The target is phosphinothricin N-acetyltransferase from the Terrabacteria group, or possibly one domain of it: MLGYVHAEVYESLYSKAGFNILALAVLPQAQGQGIGKCLLQGLEDEAKRRGYKFIRLNSADHRLGAHAFYEKVGYTCDKVQKRFIRIF

The starting nanobody, numbered sequentially along its chain, is: EVQLVESGGGLVQPGGSLRLSCAASGVTSSNNPGGWFRQAPGKGREFVATHRRLLGTDRTNYADSVKGRFTISRDNAGNSVYLQMNSLRAEDTAVYYCLFLDTPAGRSVTIPAYWGQGTQVTVSS

A model of the two together, with the target as the first chain:
Amino acid sequence: MLGYVHAEVYESLYSKAGFNILALAVLPQAQGQGIGKCLLQGLEDEAKRRGYKFIRLNSADHRLGAHAFYEKVGYTCDKVQKRFIRIF
Amino acid sequence: EVQLVESGGGLVQPGGSLRLSCAASGVTSSNNPGGWFRQAPGKGREFVATHRRLLGTDRTNYADSVKGRFTISRDNAGNSVYLQMNSLRAEDTAVYYCLFLDTPAGRSVTIPAYWGQGTQVTVSS
């Protein structure tokens, strides 16, 4: 295995379903060869098979390399959001 | 575990033909994307071709350097991917690697990518 994409179904009571990407990883020695783009294409094909209409993700503010990658493959950064957490 | 076995490489004269095969085992779906990459001596791996089957429609994509000479195909079961290489040139000399994505069913999905061990293609007089 040289890389993977992991996604969850993203849905609400009032909107269409899509995928939320939780992880996209490629082994260092396989990077820069288009594997990340292939993985995203595979996820997009699965979304289409399910009738899903979007793929979305969050990326930490400081991860500029990831941001450039997603923009290069056609993703749009449309929002900036605050993350709130409560630990029990 | 997914395993990929490439075969069909060898020594061929310029202008000749070879057919590469890649057999996947352990895959969880028959609709997995498949493809070929290659690596010439001293160079990085480069994309050659992909075959995707989506909703009964086959979709193929090729590197510009091989368009019109190479044809990617798949058997009806979808577990084997083939690369027909015609009009071979010295610059096609490389180790050819099969790529496979495995797309298991489920609410959450993890799509791993795999390469095989490679098969050597040598185009030489």
């Amino acid at each position: 295995m040289l890389g993977y994409v992991h996604a969850e179904v993203y849905e609400s009571l009032y909107s269409k379903a899509g995928f939320n990407i939780l992880a996209l990883a490629v082994l260092p020695q396989a990077q820069g060869q288009g594997i990340g783009k292939c993985l995203l294409q595979g996820l997009e094909d699965e979304a289409k098979r399910r009738g899903y209409k979007f793929i979305r993700l969050n990326s930490a503010d400081h991860r500029l390399g990831a941001h450039a990658f997603y923009e290069k493959v056609g993703y749009t950064c449309d929002k900036v959001q605050k993350r709130f957490i409560r630990i029990f | 575990e997914v395993q990929l076995v490439e075969s069909g490489g060898g020594l061929v004269q310029p202008g000749g033909s070879l057919r590469l095969s890649c057999a996947a085992s352990g895959v969880t779906s028959s609709n997995n994307p498949g493809g070929w990459f290659r690596q010439a001596p001293g160079k990085g791996r480069e994309f050659v071709a992909t075959h995707r089957r989506l909703l009964g429609t086959d979709r193929t994509n090729y590197a510009d350097s091989v368009k019109g000479r190479f044809t990617i195909s798949r058997d009806n079961a979808g577990n084997s991917v083939y690369l027909q290489m015609n009009s071979l040139r010295a610059e096609d000399t490389a180790v050819y690697y099969c790529l496979f994505l495995d797309t298991p069913a489920g609410r959450s999905v993890t799509i791993p990518a795999y390469w095989g061990q490679g098969t050597q293609v040598t185009v030489s007089s």

All structures here are computer models, and every effect on binding is predicted from them rather than measured.

We begin with N31->F in the nanobody's CDR1, using the starting design as the reference. N31 makes a hydrogen bond involving the backbone with target R49. Predicted affinity is essentially unchanged. The phenylalanine finds no lasting partner on the target, so that bond seems dispensable, and the reference stays.

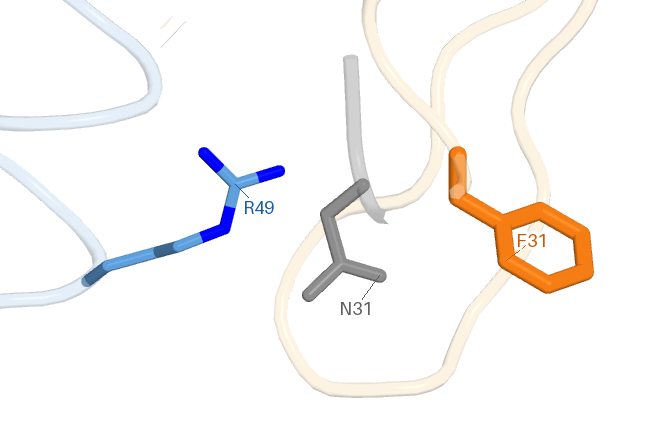
N31->F is shown near target R49, with the old side chain in gray, the new one in orange and the target in blue. Only one of the repeated predictions is pictured each time, with dashes for its possible hydrogen bonds; the text goes by what most predictions agree on, which may be fewer bonds.

I111->L takes us to CDR3. The isoleucine pairs backbone to backbone with target V5 and rests against V5 and L43. The mutation is predicted to be damaging, and the variant cannot be placed reliably on the target. Leucine is just as hydrophobic, so shape is the likely issue: isoleucine branches close to the backbone, which suits a strand.

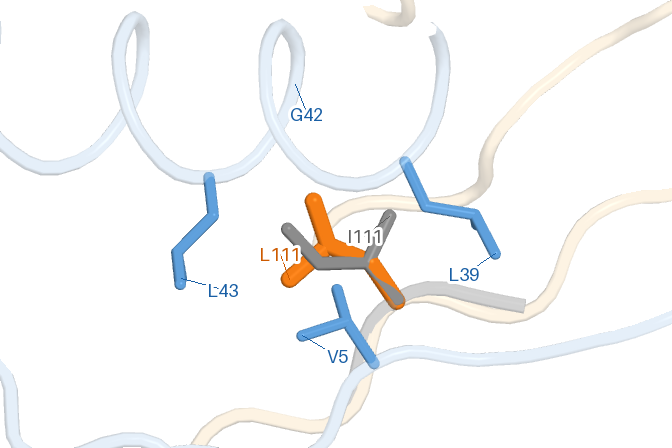
I111->L is shown with target V5, L39, G42 and L43.

Further along CDR3, Y114->G removes a ring that lies against target M1. Predicted affinity falls sharply. No dependable complex emerges, but glycine offers the methionine no side chain and loosens the backbone, and either could contribute.

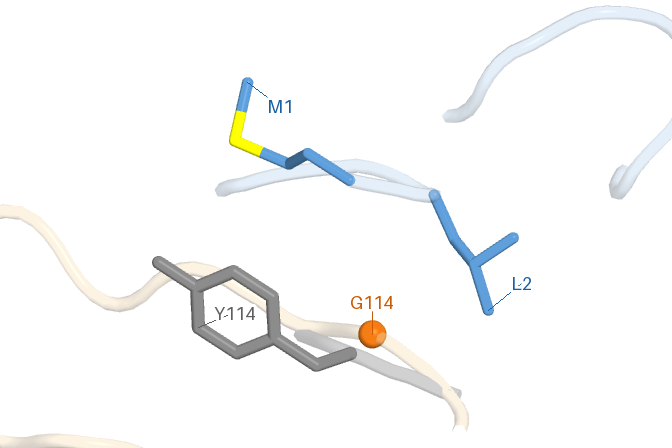
Y114->G is shown beside target M1 and L2.

Next door is A113->W. This alanine forms backbone hydrogen bonds with target L2 and G3, and nestles against L2 and L39. The mutation is predicted to be severely damaging, and the binding arrangement becomes uncertain. With the two backbones so close, there is probably no room for tryptophan.

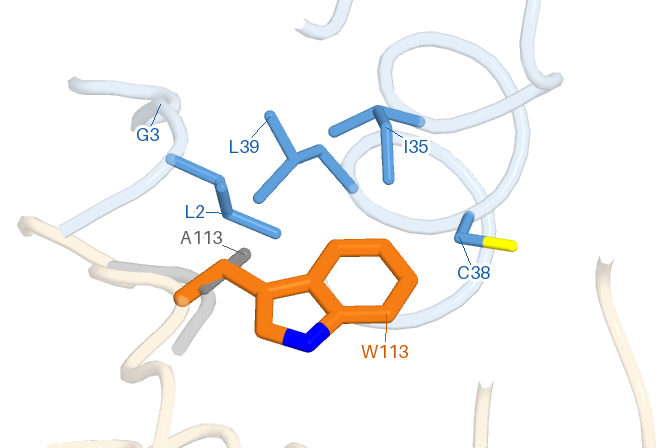
A113->W is shown among target L2, G3, I35, C38 and L39.

G106->A adds a methyl group in CDR3, where the glycine's backbone hydrogen-bonds to target R50. Predicted affinity drops steeply, and the model settles on no clear placement. Glycine can adopt backbone angles that other residues find costly, and the loop may need them here.

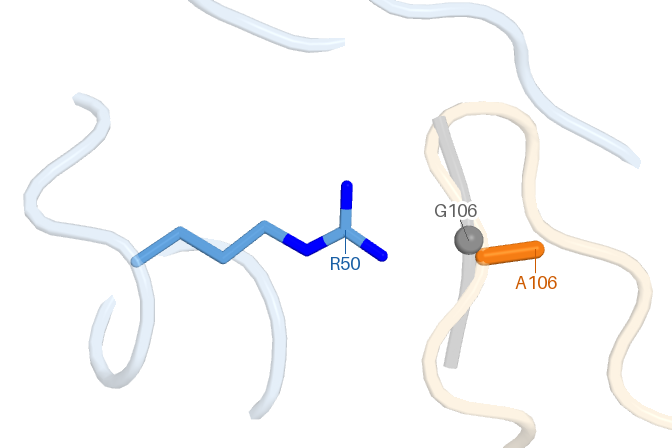
G106->A is shown next to target R50.

G106->V puts a branched side chain on the same glycine, the partner of target R50. This variant is predicted to be very damaging, again without a trustworthy complex. Both substitutions fit the idea that this position needs glycine's flexibility or its small size.

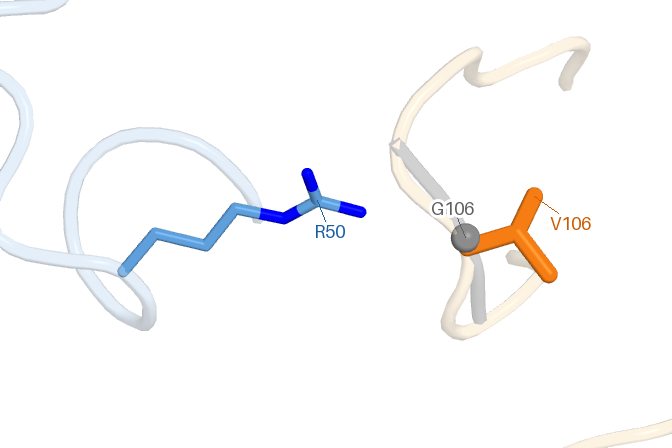
G106->V is shown next to target R50.

With Y114->L, we return to the tyrosine touching target M1. Predicted affinity falls, though less than with glycine. The variant's placement is uncertain, but the order suggests that hydrophobic bulk does part of the job and that tyrosine's broad ring does it better.

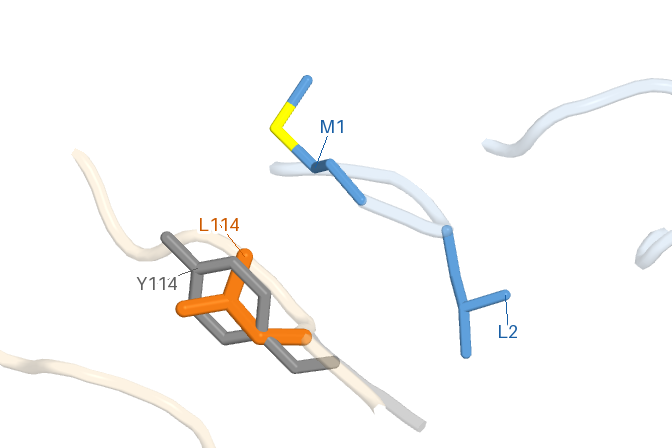
Y114->L is shown beside target M1 and L2.

In CDR2, L54->G removes a leucine lying across D45, K48 and R49 on a target helix. The mutation is predicted to be damaging. Glycine keeps none of those contacts, while binder R107 trades its bond to target R50 for a backbone pairing with V9. Charged side chains have nonpolar stems, and leucine probably helps by covering them.

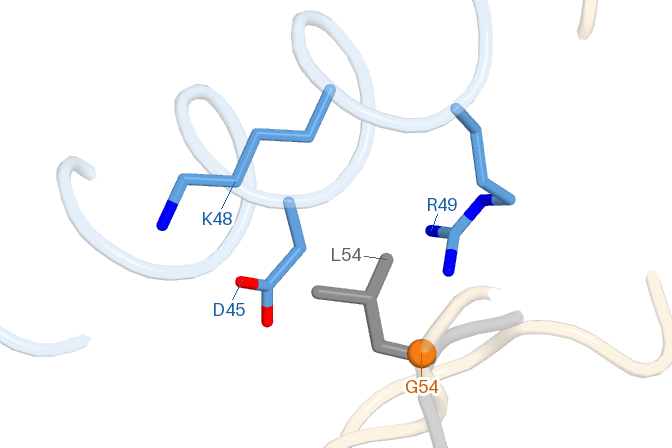
L54->G is shown with target D45, K48 and R49.

P33->L replaces a CDR1 proline that only grazes target D45. This is predicted to be advantageous, and the variant becomes the reference. The leucine brushes target C38 and Q41 instead. Those contacts are light, so they may not be the whole explanation; freeing the backbone from proline's ring could also matter.

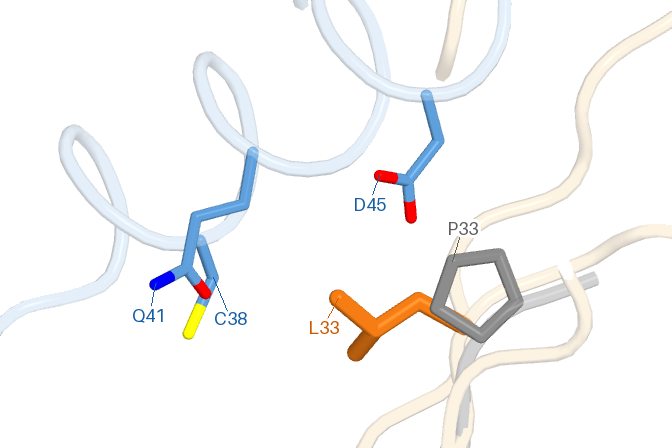
P33->L is shown with target C38, Q41 and D45.

Back in CDR3 we have T110->L. The threonine leans on target Y4 and hydrogen-bonds to H6. Predicted affinity falls. Leucine touches both residues, but the hydrogen bond goes, as does the one from binder V109 to H6. New bonds from binder S108 to H6 and binder R107 to target V9 apparently do not compensate. A purely nonpolar side chain may be ill suited to this spot.

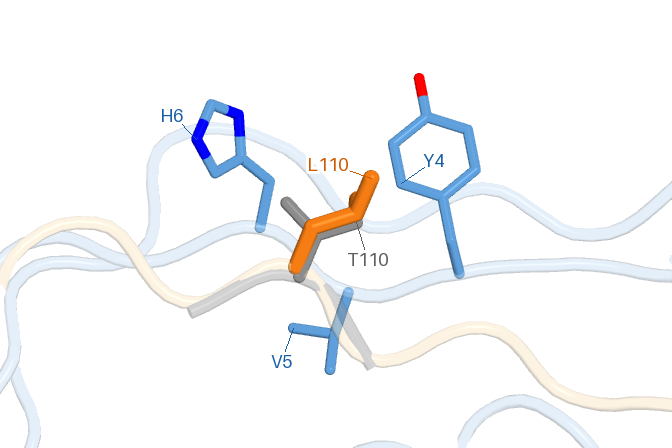
T110->L is shown against target Y4, V5 and H6.

R107->T alters a CDR3 arginine that contacts target V9, forms a salt bridge with E11 and makes a backbone hydrogen bond with R50. The predicted damage is large, and no reliable complex is found. Threonine has neither the reach nor the charge for that salt bridge, a plausible cause of the loss.

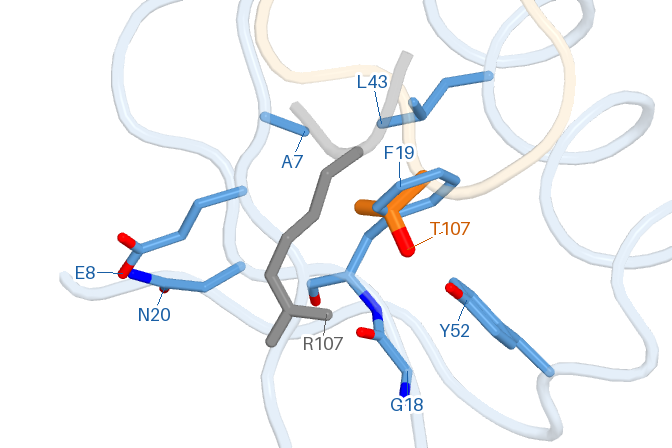
R107->T is overlaid on the reference's pose, with target A7, E8, G18, F19, N20, L43 and Y52.

T110->K revisits the threonine that touches target Y4 and bonds to H6. The mutation is predicted to be tolerated, with too little difference to replace the reference. Lysine contacts both residues, yet loses the same hydrogen bonds to H6 as leucine did. Those bonds alone therefore cannot explain leucine's result; perhaps lysine's charged tip is more comfortable at a partly exposed site.

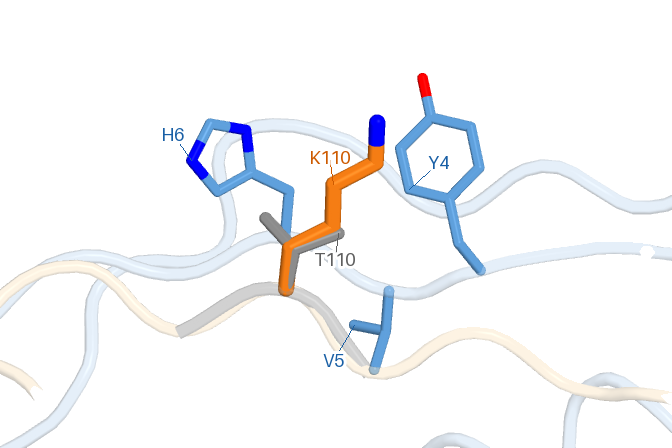
T110->K is shown against target Y4, V5 and H6.

P112->Y changes a CDR3 proline that sits against target M1. Predicted affinity rises, and we carry this mutation forward alongside L33. Tyrosine keeps M1 and also reaches target Y4, while binder I111 gains target L39 and G42. Binder F37 and T103 lose their contacts with target I35 and E46, respectively. The added aromatic surface and the snugger seating of I111 probably outweigh those losses.

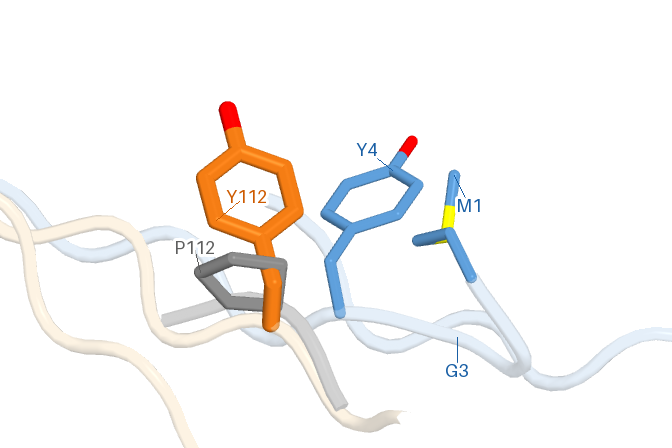
P112->Y is shown with target M1, G3 and Y4.

In CDR2, R52->S replaces an arginine that touches target Q41 and forms a salt bridge with D45, but also lies near the positive K48. Predicted affinity holds about level, so the reference keeps arginine. Serine hydrogen-bonds to D45, and binder L55 loses touch with target R49. Giving up the salt bridge may be offset by the new bond and by relief from charge repulsion.

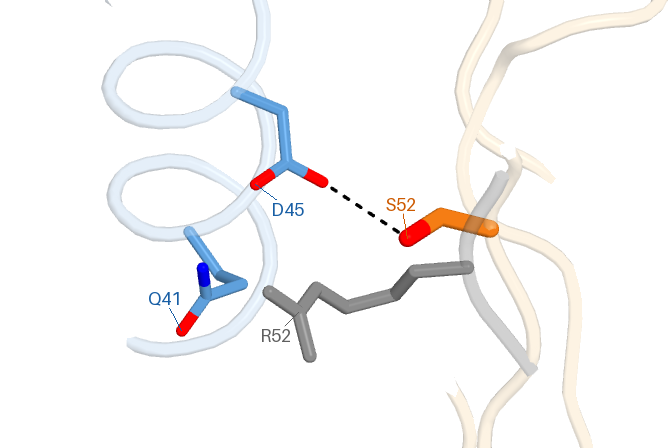
R52->S is shown with target Q41 and D45.

L101->D puts a negative charge in CDR3, where leucine meets target L39. The mutation is predicted to be highly damaging, leaving no credible placement. Pressing aspartate against a hydrophobic patch would likely strip away its water without supplying a polar partner.

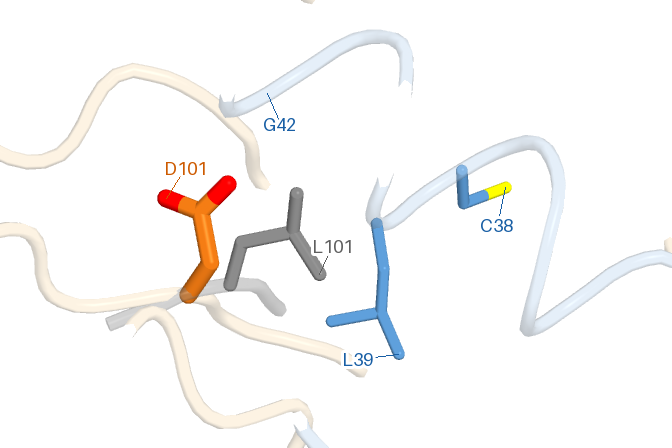
L101->D is shown with target C38, L39 and G42.

N32->G removes a CDR1 side chain that only skims target E46 and R49. The change is predicted to be advantageous and joins L33 and Y112 in the reference. Glycine makes no persistent contact itself, but binder L33 now sits firmly against target C38, and binder R52 settles onto D45, clear of K48. The benefit seems indirect, with a more flexible loop letting nearby residues fit better.

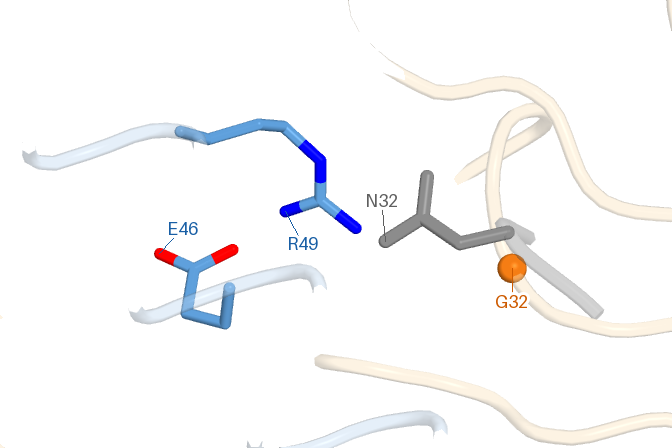
N32->G is shown near target E46 and R49.

L55->N replaces a CDR2 leucine that rests on target R49. Predicted affinity falls. The shorter, polar asparagine does not hold on to the target, which suggests that leucine, like its neighbor L54, contributes by covering the nonpolar stem of a charged residue.

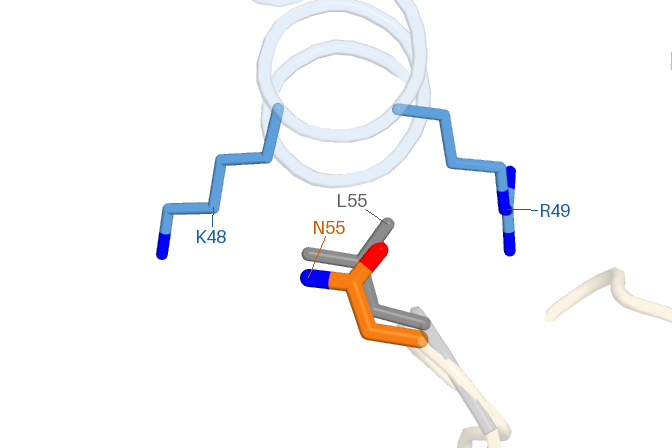
L55->N is shown with target K48 and R49.

T110->V keeps threonine's shape but swaps its hydroxyl for a methyl, at the position that touches target Y4 and bonds to H6. The mutation is predicted to be damaging. Valine contacts both, but the hydrogen bonds to H6 from this position and binder V109 disappear. Binder I111 also loses target L39, while binder F37 regains target I35. With valine and leucine unfavorable and lysine tolerated, polarity seems to matter more here than shape.

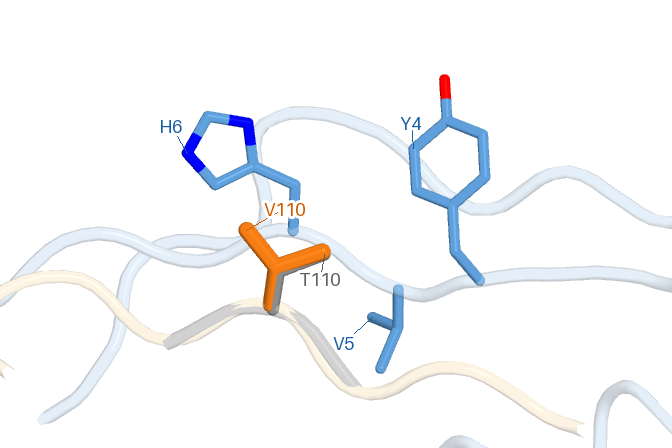
T110->V is shown against target Y4, V5 and H6.

T57->E changes a CDR2 threonine that has no regular contact with the target. The variant is predicted to be tolerated, and the reference stands. Glutamate also stays out of the interface, which probably explains the neutral result, although binder F37 does pick up target I35.

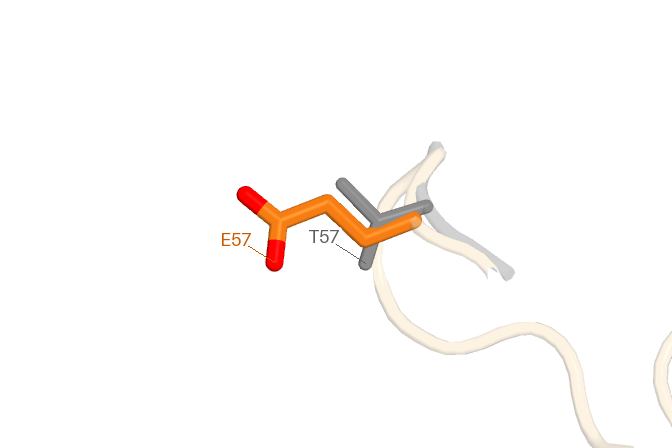
T57->E is shown with no target residue close enough to be drawn.

The best design overall carries N32->G + P33->L + P112->Y. Its interface is modelled with confidence, and its predicted affinity is far above that of the start. Its sequence is: EVQLVESGGGLVQPGGSLRLSCAASGVTSSNGLGGWFRQAPGKGREFVATHRRLLGTDRTNYADSVKGRFTISRDNAGNSVYLQMNSLRAEDTAVYYCLFLDTPAGRSVTIYAYWGQGTQVTVSS

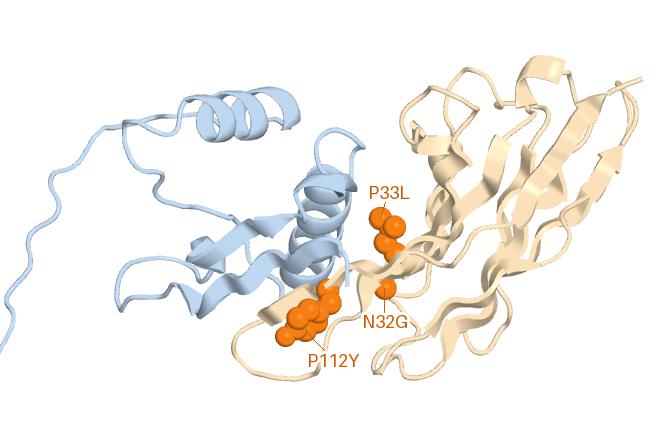
The whole final complex is shown with the target in pale blue, the nanobody in pale orange and the mutated side chains as orange spheres.

So what does this target want? The predictions favor a CDR3 that runs along its N-terminal strand, with binder V109, I111 and A113 pairing backbones with target A7, V5, and L2 and G3, respectively. Along that stretch, they favor a polar residue at binder position 110, isoleucine at 111, small alanine at 113, and tyrosines at 112 and 114 around target M1. Leading into it, they favor glycine at 106 and an arginine at 107 that reaches target E11.

Against the target's helix, the predictions favor binder leucines: at 33 beside target C38 and Q41, at 101 against L39, and at 54 and 55 over the stems of K48 and R49. Glycine at binder position 32 appears to help its neighbors settle, while positions 31, 52 and 57 accept the substitutions tried.

For the binder, the predictions argue against any side chain at 106, bulk at 113, negative charge at 101, purely hydrophobic residues at 110, even a leucine swap at 111, and smaller replacements at 54, 55, 107 or 114.